# Questions at the Surface of a Phosphoribohydrolase

A phenylalanine sits on a helix of our target, with lysines nearby and a second phenylalanine on a loop farther along. The protein is a cytokinin riboside 5'-monophosphate phosphoribohydrolase from unclassified Betaproteobacteria, and the binder is an 89-residue minibinder. Every structure and every effect on binding here is computed, not measured.

Target sequence: MAIKICLFCGSRFGNENLWKIMANELGKKIGKKKFDVVYGGGEWGLMGAVAKAAEFSGSKVLGIITNELLEFDKNNQSFGELIIVNSINERKKQMINISDIFLVLPGGIGTLDELFEVWTTKQLGEHKKPIILLNYKNFFDNLIEFIDKNISNGFLLEDHKKHLTVCSSVDEVLRKVSEYSYKKLKKTL

Starting binder: MSRRLREELERQLRRARRAIREGGVSPAERRRFRRIADAKLREFVAEAAEFSADGDFTEEELLENIRGYGARFLDGVRRRAARARRRQQ

Computed backbone of the complex, before any changes:
């Protein structure tokens, strides 16, 4: 049974070619490792680029999209596998429930919302799934620094930060996912 | 695009078009689904071929990936046709 990686990332490409390069490298390696992808269902931006690259590379890709977004893109809609839900909250719940591991990539407010939701629910014991933040080209440095301030000022415990794994490269991400996949396989044997 | 890739694309196109014809939807919906499916399958194979041009995938691996995509795509076509039938009632 293939590990399902949930992508939380931007619906925009950002302003540099390096994000496309990251998306292609990541998607290719996900497919080569025979991992599968769960994502927000749109074909736009970094989110769409990683999902497409993974699919070109042999991964099964599952989109979870609201009725509103589906109706918006009616004429350009893929026939790919989609789960259609009635609200943004249900979309996030389904993405969390279906996935084995969360991978947070560069993005905007929606990406941060998703990161903090899976982190908060892990702290509350609602799941035990790994959460990986890919700090590609130092994109998240200021966020990580702020989290450290939360700890030093007593608003967040060091144990809470341990729920978040920070990687600096695509290869490090794939190594962490592969390690988790191996551990999960051993538990089911 | 190699001969094997073109043949596989044509095979996937035929399967999707058949599923659309048999889907029980209106002639207008059949034309729309066919247009979208043709475009998506051609795009996928062309982009997958370009993606593999730098030697990351063997031709056998690429064909296998295209077949896998095609099977999942066909299921999606059937789901979309069933949904469209419900709306026509």
């Amino acid at each position: 049974m293939a590990i399902k990686i949930c992508l939380f990332c931007g619906s925009r490409f950002g302003n540099e070619n390096l994000w496309k390069i990251m998306a292609n490298e990541l998607g290719k390696k996900i497919g080569k490792k025979k991992f599968d992808v769960v994502y927000g269902g749109g074909e736009w931006g970094l989110m769409g680029a990683v999902a497409k690259a993974a699919e070109f590379s042999g991964s099964k890709v599952l989109g979870i999209i609201t009725n509103e977004l589906l109706e918006f893109d009616k004429n350009n809609q893929s026939f790919g596998e989609l789960i259609i839900v009635n609200s943004i909250n249900e979309r996030k719940k389904q993405m969390i429930n279906i996935s084995d591991i969360f991978l947070v990539l560069p993005g905007g407010i929606g990406t941060l919302d998703e990161l903090f939701e899976v982190w908060t629910t892990k702290q509350l014991g609602e799941h035990k799934k790994p959460i990986i933040l890919l700090n590609y080209k130092n994109f998240f440095d200021n966020l990580i620094e702020f989290i450290d301030k939360n700890i030093s000022n007593g608003f967040l415990l060091e144990d809470h930060k341990k729920h978040l794994t920070v990687c600096s490269s695509v290869d490090e991400v794939l190594r962490k996912v592969s390690e988790y996949s191996y551990k999960k396989l051993k538990k089911t044997l | 695009m190699s001969r094997r890739l073109r043949e596989e694309l044509e095979r996937q196109l035929r399967r999707a078009r058949r599923a659309i014809r048999e889907g029980g939807v209106s002639p207008a919906e059949r034309r729309r689904f066919r247009r979208i499916a043709d475009a998506k399958l051609r795009e996928f194979v062309a982009e997958a071929a370009e993606f593999s041009a730098d030697g990351d995938f063997t031709e056998e691996e690429l064909l296998e990936n295209i077949r896998g995509y095609g099977a999942r795509f066909l299921d999606g076509v059937r789901r979309r046709a069933a949904r469209a039938r419900r709306r026509q009632q």

The binder's second and third helices lie across the target's Phe56 and Phe79, while the loop joining them meets the target's Lys28 and Lys32. Each variant mutates the best binder so far, the incumbent, and is compared with it.

## 1. K40R

Lys40, on the binder's second helix, forms a salt bridge with target Glu43 and a hydrogen bond to the backbone of target Asn76. What does K40R do to binding?

Prediction: Nothing notable, so the starting design remains the incumbent. Arginine keeps the salt bridge but drops the hydrogen bond, suggesting that either positive side chain serves.

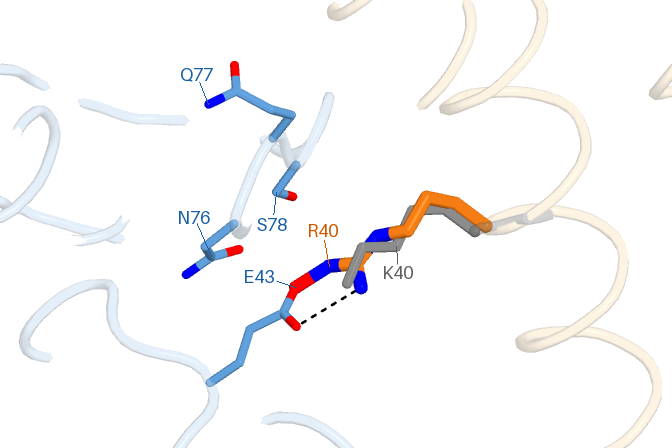
K40R near target Glu43, Asn76, Gln77 and Ser78, with the old side chain gray, the new one orange and target residues blue. Throughout, dashed lines are the polar contacts of just the one model drawn; the description keeps to bonds found in a majority of the models.

## 2. F51N and R72Y

On the binder's second helix, Phe51 rests against target Asn24, Lys28, Ala53 and Phe56. On its third, Arg72 hydrogen-bonds to the backbone of target Ser59 and leans on target Lys60. What happens if we go with F51N and R72Y?

Prediction: Binding gets much weaker, and the pair is dropped. No reliable complex emerges. Losing a nonpolar ring or losing arginine's long reach could each be responsible.

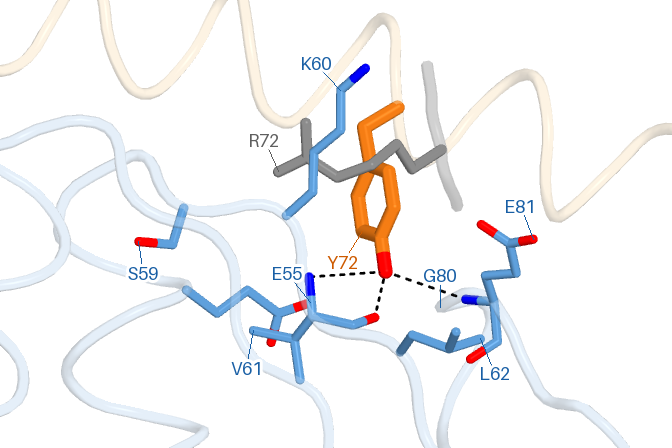
R72Y near target Glu55, Ser59, Lys60 and Glu81.

## 3. F57Q

Phe57, in the binder's loop, lies against target Lys28, Lys32 and Ser57. Does F57Q bring stronger binding than the incumbent's?

Prediction: No, binding weakens, and Phe57 stays. The binder's placement becomes uncertain. Perhaps flexible, polar glutamine gives up the ring's contact with the lysine stems without finding a substitute.

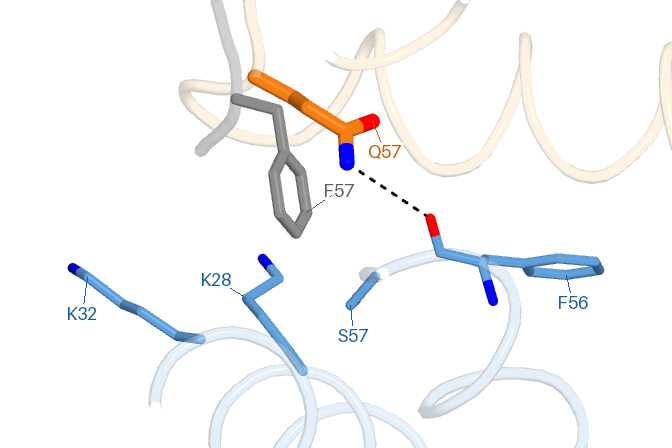
F57Q beside target Lys28, Lys32, Phe56 and Ser57.

## 4. R32E and V77K

The binder's Arg32, on the second helix, hydrogen-bonds to the backbone of target Lys74, and its Val77, on the third, touches target Phe79. Do R32E and V77K weaken or strengthen binding?

Prediction: They weaken it, and neither is kept. The modelled arrangement is too doubtful to read. Glutamate cannot donate arginine's hydrogen bond, and lysine brings charge to a nonpolar contact, so either may be costly.

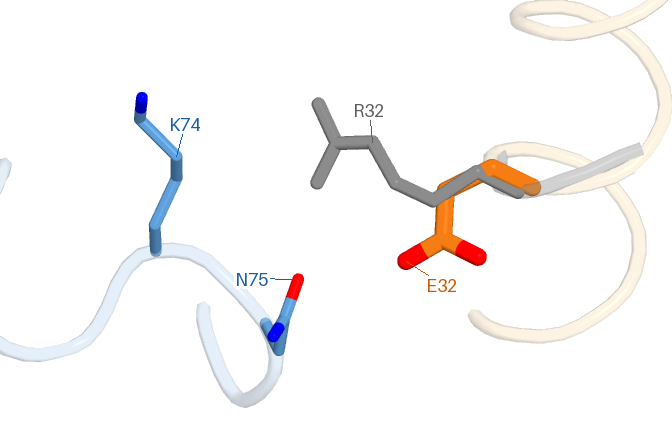
R32E near target Lys74 and Asn75, with the variant laid onto the earlier design's pose.

## 5. F51L

Return to the binder's Phe51, set among target Asn24, Lys28, Ala53 and Phe56. What does F51L do to binding?

Prediction: Binding holds steady, and the incumbent stands. Leucine reaches only target Lys28 and Phe56, while the binder's Ala48 and Asn65 lose their contacts with that phenylalanine. An aromatic ring is apparently optional here.

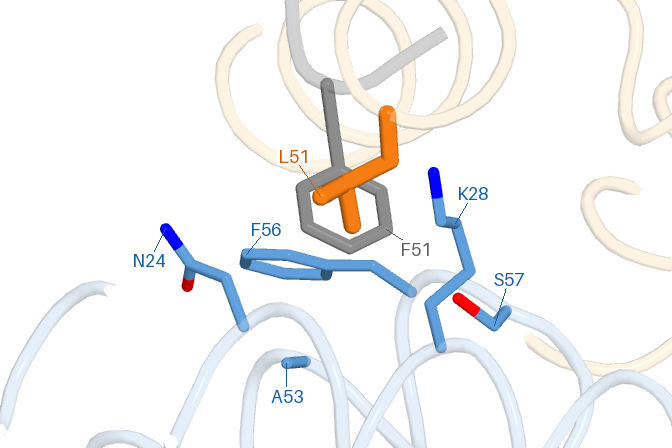
F51L among target Asn24, Lys28, Ala53, Phe56 and Ser57.

## 6. E47G

Glu47, on the binder's second helix, presses against target Phe56. What happens if we try E47G?

Prediction: Binding improves, and this variant becomes the incumbent. Glycine scarcely grazes the ring, so added contact cannot explain the gain. A charged side chain may have been a poor neighbour for an aromatic face, or may simply have crowded it.

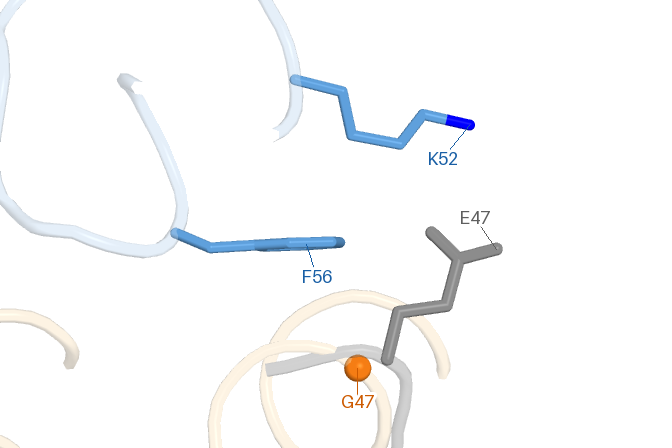
E47G beside target Lys52 and Phe56.

## 7. A48N and F51L

The binder's Ala48 sits against target Phe56, and its Phe51, a helical turn away, covers that ring and its neighbours. Do A48N and F51L bring stronger binding?

Prediction: No, binding matches the incumbent's, and we keep neither. Asparagine makes only faint contact with target Phe56, and leucine settles on target Lys28 and Ser57. The patch seems to tolerate some rearrangement.

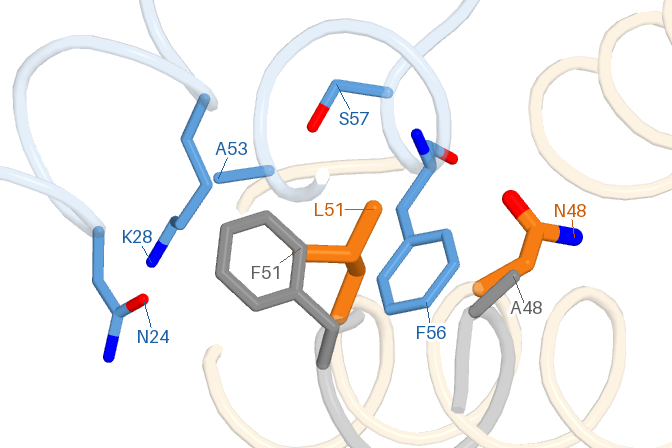
F51L and A48N around target Asn24, Lys28, Ala53, Phe56 and Ser57.

## 8. A48N and F51A

Take the same binder residues, Ala48 and Phe51, both touching target Phe56. Do A48N and F51A weaken or strengthen binding?

Prediction: They weaken it and are discarded. Ala51 offers only a backbone hydrogen bond to target Lys28. The binder's Glu43 comes against target Phe56, and its Arg72 loses the bond to target Ser59. This variant differs from the previous one only at position 51, so alanine is probably too small there.

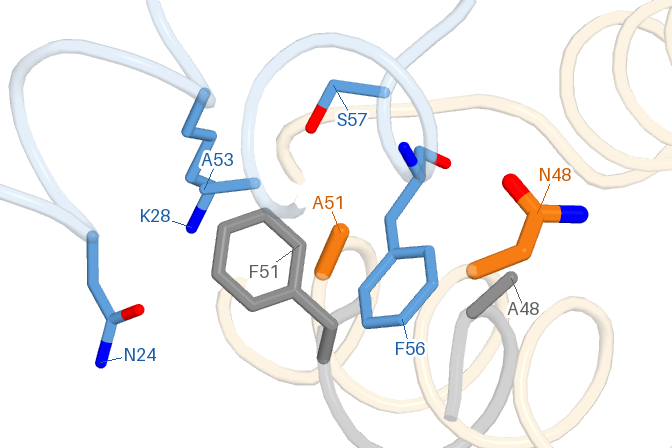
F51A and A48N around target Asn24, Lys28, Ala53, Phe56 and Ser57.

## 9. F33Y and E61N

Phe33, on the binder's second helix, meets target Phe79, and Glu61, on its third, forms a salt bridge with target Lys32. What do F33Y and E61N do to binding?

Prediction: They weaken it, so the incumbent stays. Tyrosine still meets target Phe79, but asparagine finds no lasting partner. Hydrogen bonds from the binder's Asp56 to target Lys32 and from its Arg72 to target Ser59 also vanish. The lost charge pair is the likelier cause, though it is not tested alone.

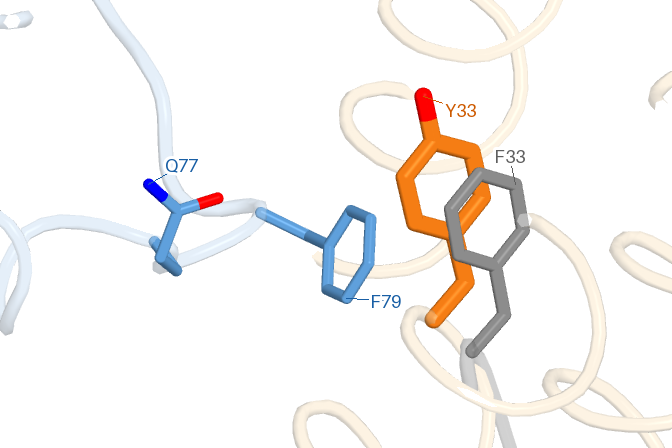
F33Y beside target Gln77 and Phe79.

## 10. A48D

Consider the binder's Ala48 by itself, its methyl group against target Phe56. What happens if we go with A48D?

Prediction: Binding gets far weaker, and alanine stays. No trustworthy arrangement is found. Since similarly sized asparagine is tolerated alongside F51L, the trouble is probably the charge, which is expensive to shield from water against a ring.

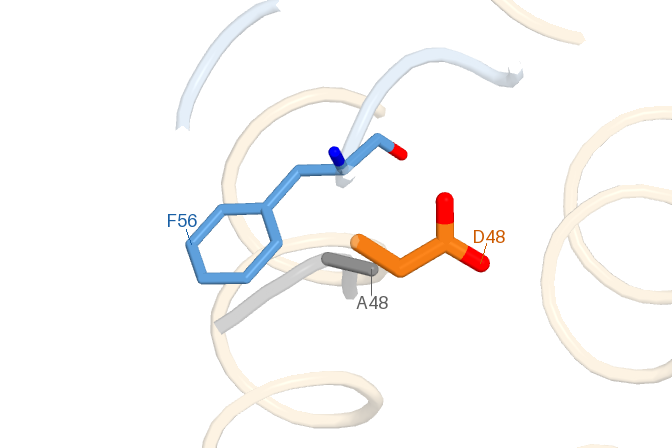
A48D beside target Phe56.

## 11. N65D

Asn65, on the binder's third helix, nestles against target Gly58, and in the starting design also hydrogen-bonds to the backbone of target Phe56. Does N65D bring stronger binding?

Prediction: No, binding weakens sharply, and we retain asparagine. The complex cannot be placed with confidence. Aspartate has much the same shape but cannot donate a hydrogen bond, and its charge plausibly repels the backbone oxygens where the target's helix ends.

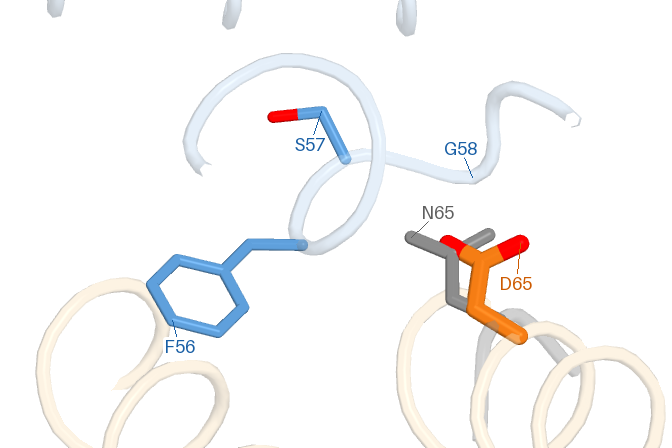
N65D near target Phe56, Ser57 and Gly58, with the variant laid onto the earlier design's pose.

## 12. R83E

Arg83, late in the binder's third helix, has no persistent contact with the target. Does R83E weaken or strengthen binding?

Prediction: It strengthens binding, and joins E47G in the incumbent. Glutamate makes no steady contact either, but the binder's Arg32 gains a hydrogen bond to target Gln77, and its Arg80 one to the backbone of target Ser78. The effect looks indirect, perhaps from easing repulsion in an arginine-rich stretch.

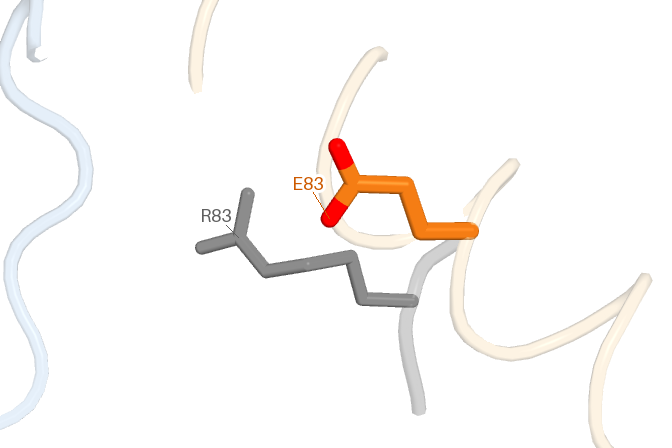
R83E, with no target residue close enough to be drawn.

## 13. F51V

The binder's Phe51 still spans target Asn24, Lys28, Ala53 and Phe56. What does F51V do to binding?

Prediction: Nothing notable, so phenylalanine remains. Valine touches only target Phe56. The binder's Ala48 and Asn65 lose their hold on that residue, while its Arg79 gains a hydrogen bond to the backbone of target Gly80. Modest nonpolar bulk seems sufficient.

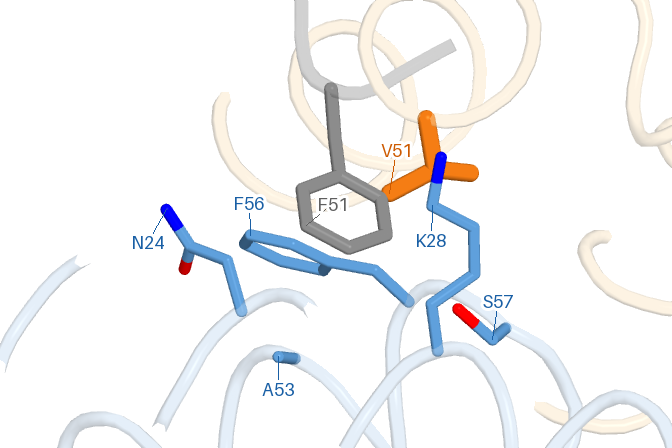
F51V among target Asn24, Lys28, Ala53, Phe56 and Ser57.

## 14. V77A

The binder's Val77 helps enclose target Phe79. What happens if we try V77A?

Prediction: Binding gets weaker, and valine is retained. Alanine still touches the ring, and the binder's Lys40 newly meets target Ser78. The contacts alone do not explain the loss, but a smaller side chain presumably fits the ring more loosely.

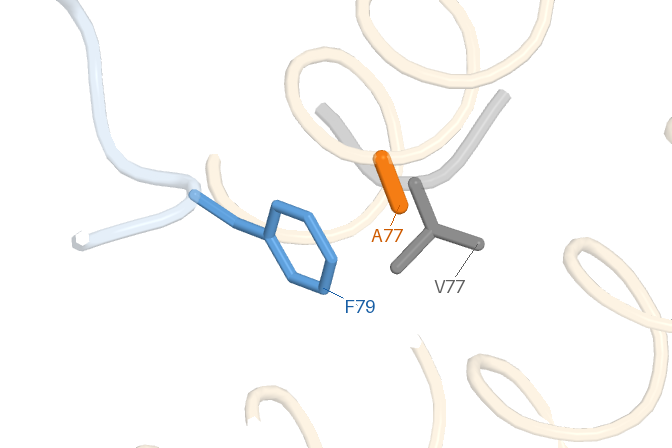
V77A beside target Phe79.

## 15. F51M and Y69E

The binder's Phe51 occupies its patch beside target Phe56, and its Tyr69, on the third helix, lies on target Glu55. Do F51M and Y69E bring stronger binding?

Prediction: No, binding weakens greatly, and both are set aside. No dependable structure results. Because leucine and valine are tolerated at position 51, suspicion falls on placing one glutamate against another, although methionine is not cleared.

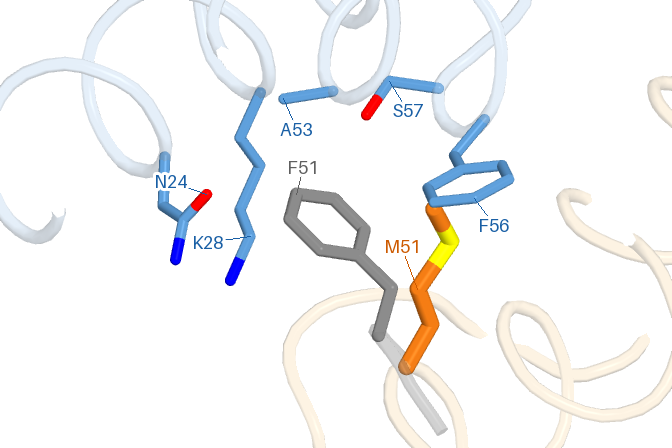
F51M among target Asn24, Lys28, Ala53, Phe56 and Ser57, with the variant laid onto the earlier design's pose.

## 16. R32Y

The binder's Arg32 now hydrogen-bonds to target Gln77. Does R32Y weaken or strengthen binding?

Prediction: Neither; binding is steady and the incumbent unchanged. Tyrosine bonds to the same glutamine, suggesting that this position does not require a positive charge.

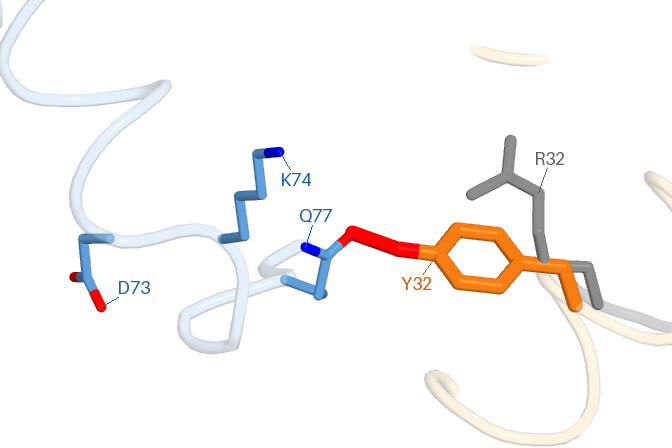
R32Y near target Asp73, Lys74 and Gln77.

## 17. F57T and L74A

The binder's Phe57 lies on target Lys28, Lys32 and Ser57, whereas its Leu74, on the third helix, makes no regular target contact. What do F57T and L74A do to binding?

Prediction: They strengthen it, and both enter the incumbent. Threonine hydrogen-bonds to target Lys32, Ala74 stays clear of the target, and the binder's Asp56 no longer presses against target Lys28. Short threonine may place a polar group where glutamine could not, but L74A may equally contribute through the binder's own packing.

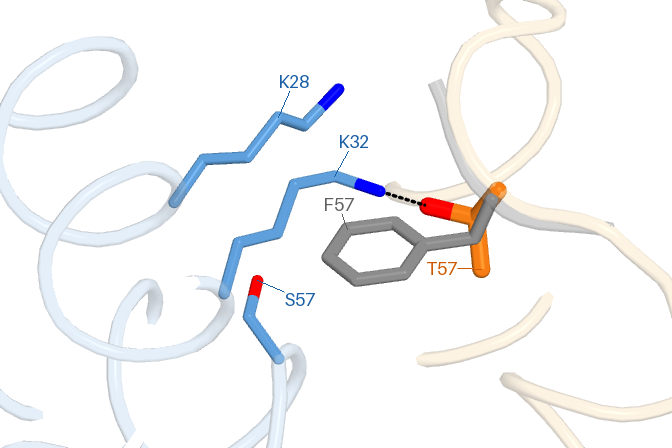
F57T beside target Lys28, Lys32 and Ser57.

## 18. G47V and R79T

The binder's Gly47 just brushes target Phe56, and its Arg79, on the third helix, skims target Phe79, Gly80 and Glu81. What happens if we go with G47V and R79T?

Prediction: Binding gets far weaker, and the incumbent stands. Valine meets target Phe56, while threonine loses touch with the target. The binder's Glu43 pairs with target Lys52 but nears the like-charged target Glu43. The binder's Ala37 leaves target Phe79, and its Asn65 leaves target Phe56 and Gly58. Bulk at position 47 may displace the binder, though R79T could share the blame.

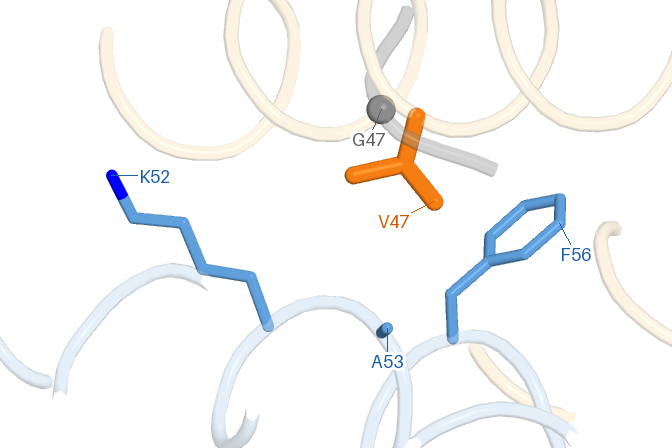
G47V near target Lys52, Ala53 and Phe56, with the old binder laid onto the new pose.

## What this target wants

The best design carries E47G, F57T, L74A and R83E. It is predicted to bind far better than the start, with a confidently modelled interface.

Final binder: MSRRLREELERQLRRARRAIREGGVSPAERRRFRRIADAKLREFVAGAAEFSADGDTTEEELLENIRGYGARFADGVRRRAAEARRRQQ

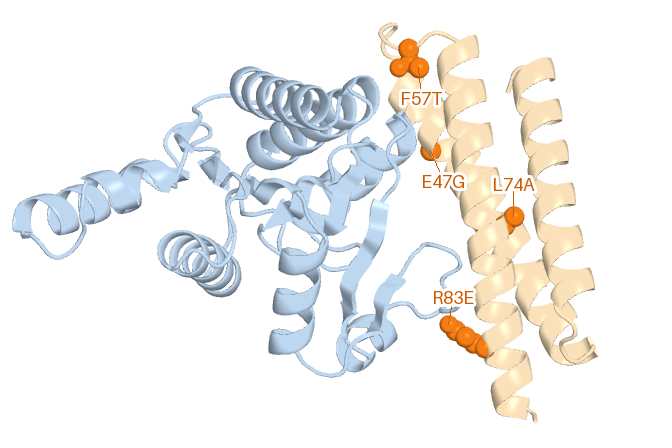
The whole final complex, with the target pale blue, the binder pale orange and side chains that differ from the start as orange spheres.

The predictions favor nonpolar surroundings for both target phenylalanines. Target Phe56 is met by the binder's Phe44, Ala48 and Phe51. Leucine or valine can serve at 51, and glycine does best of the residues tried at 47. Target Phe79 is enclosed by the binder's Phe33, Ile36, Ala37, Phe73, Val77 and Arg80.

Acidic and polar groups suit target Lys28 and Lys32, and the binder supplies Asp54, Asp56, Thr57 and Glu61. Where the target exposes backbone, the models favor hydrogen-bond donors, namely the binder's Asn65, Arg72 and Arg80. Glutamate at binder position 83 appears to help from a distance.

The predictions argue against aspartate at binder positions 48 and 65, glutamine at 57, and alanine at 51 or 77. Less certainly, since these changes come in pairs, they also discourage bulk at 47, loss of the acid at 61, and an acid at 69 facing target Glu55.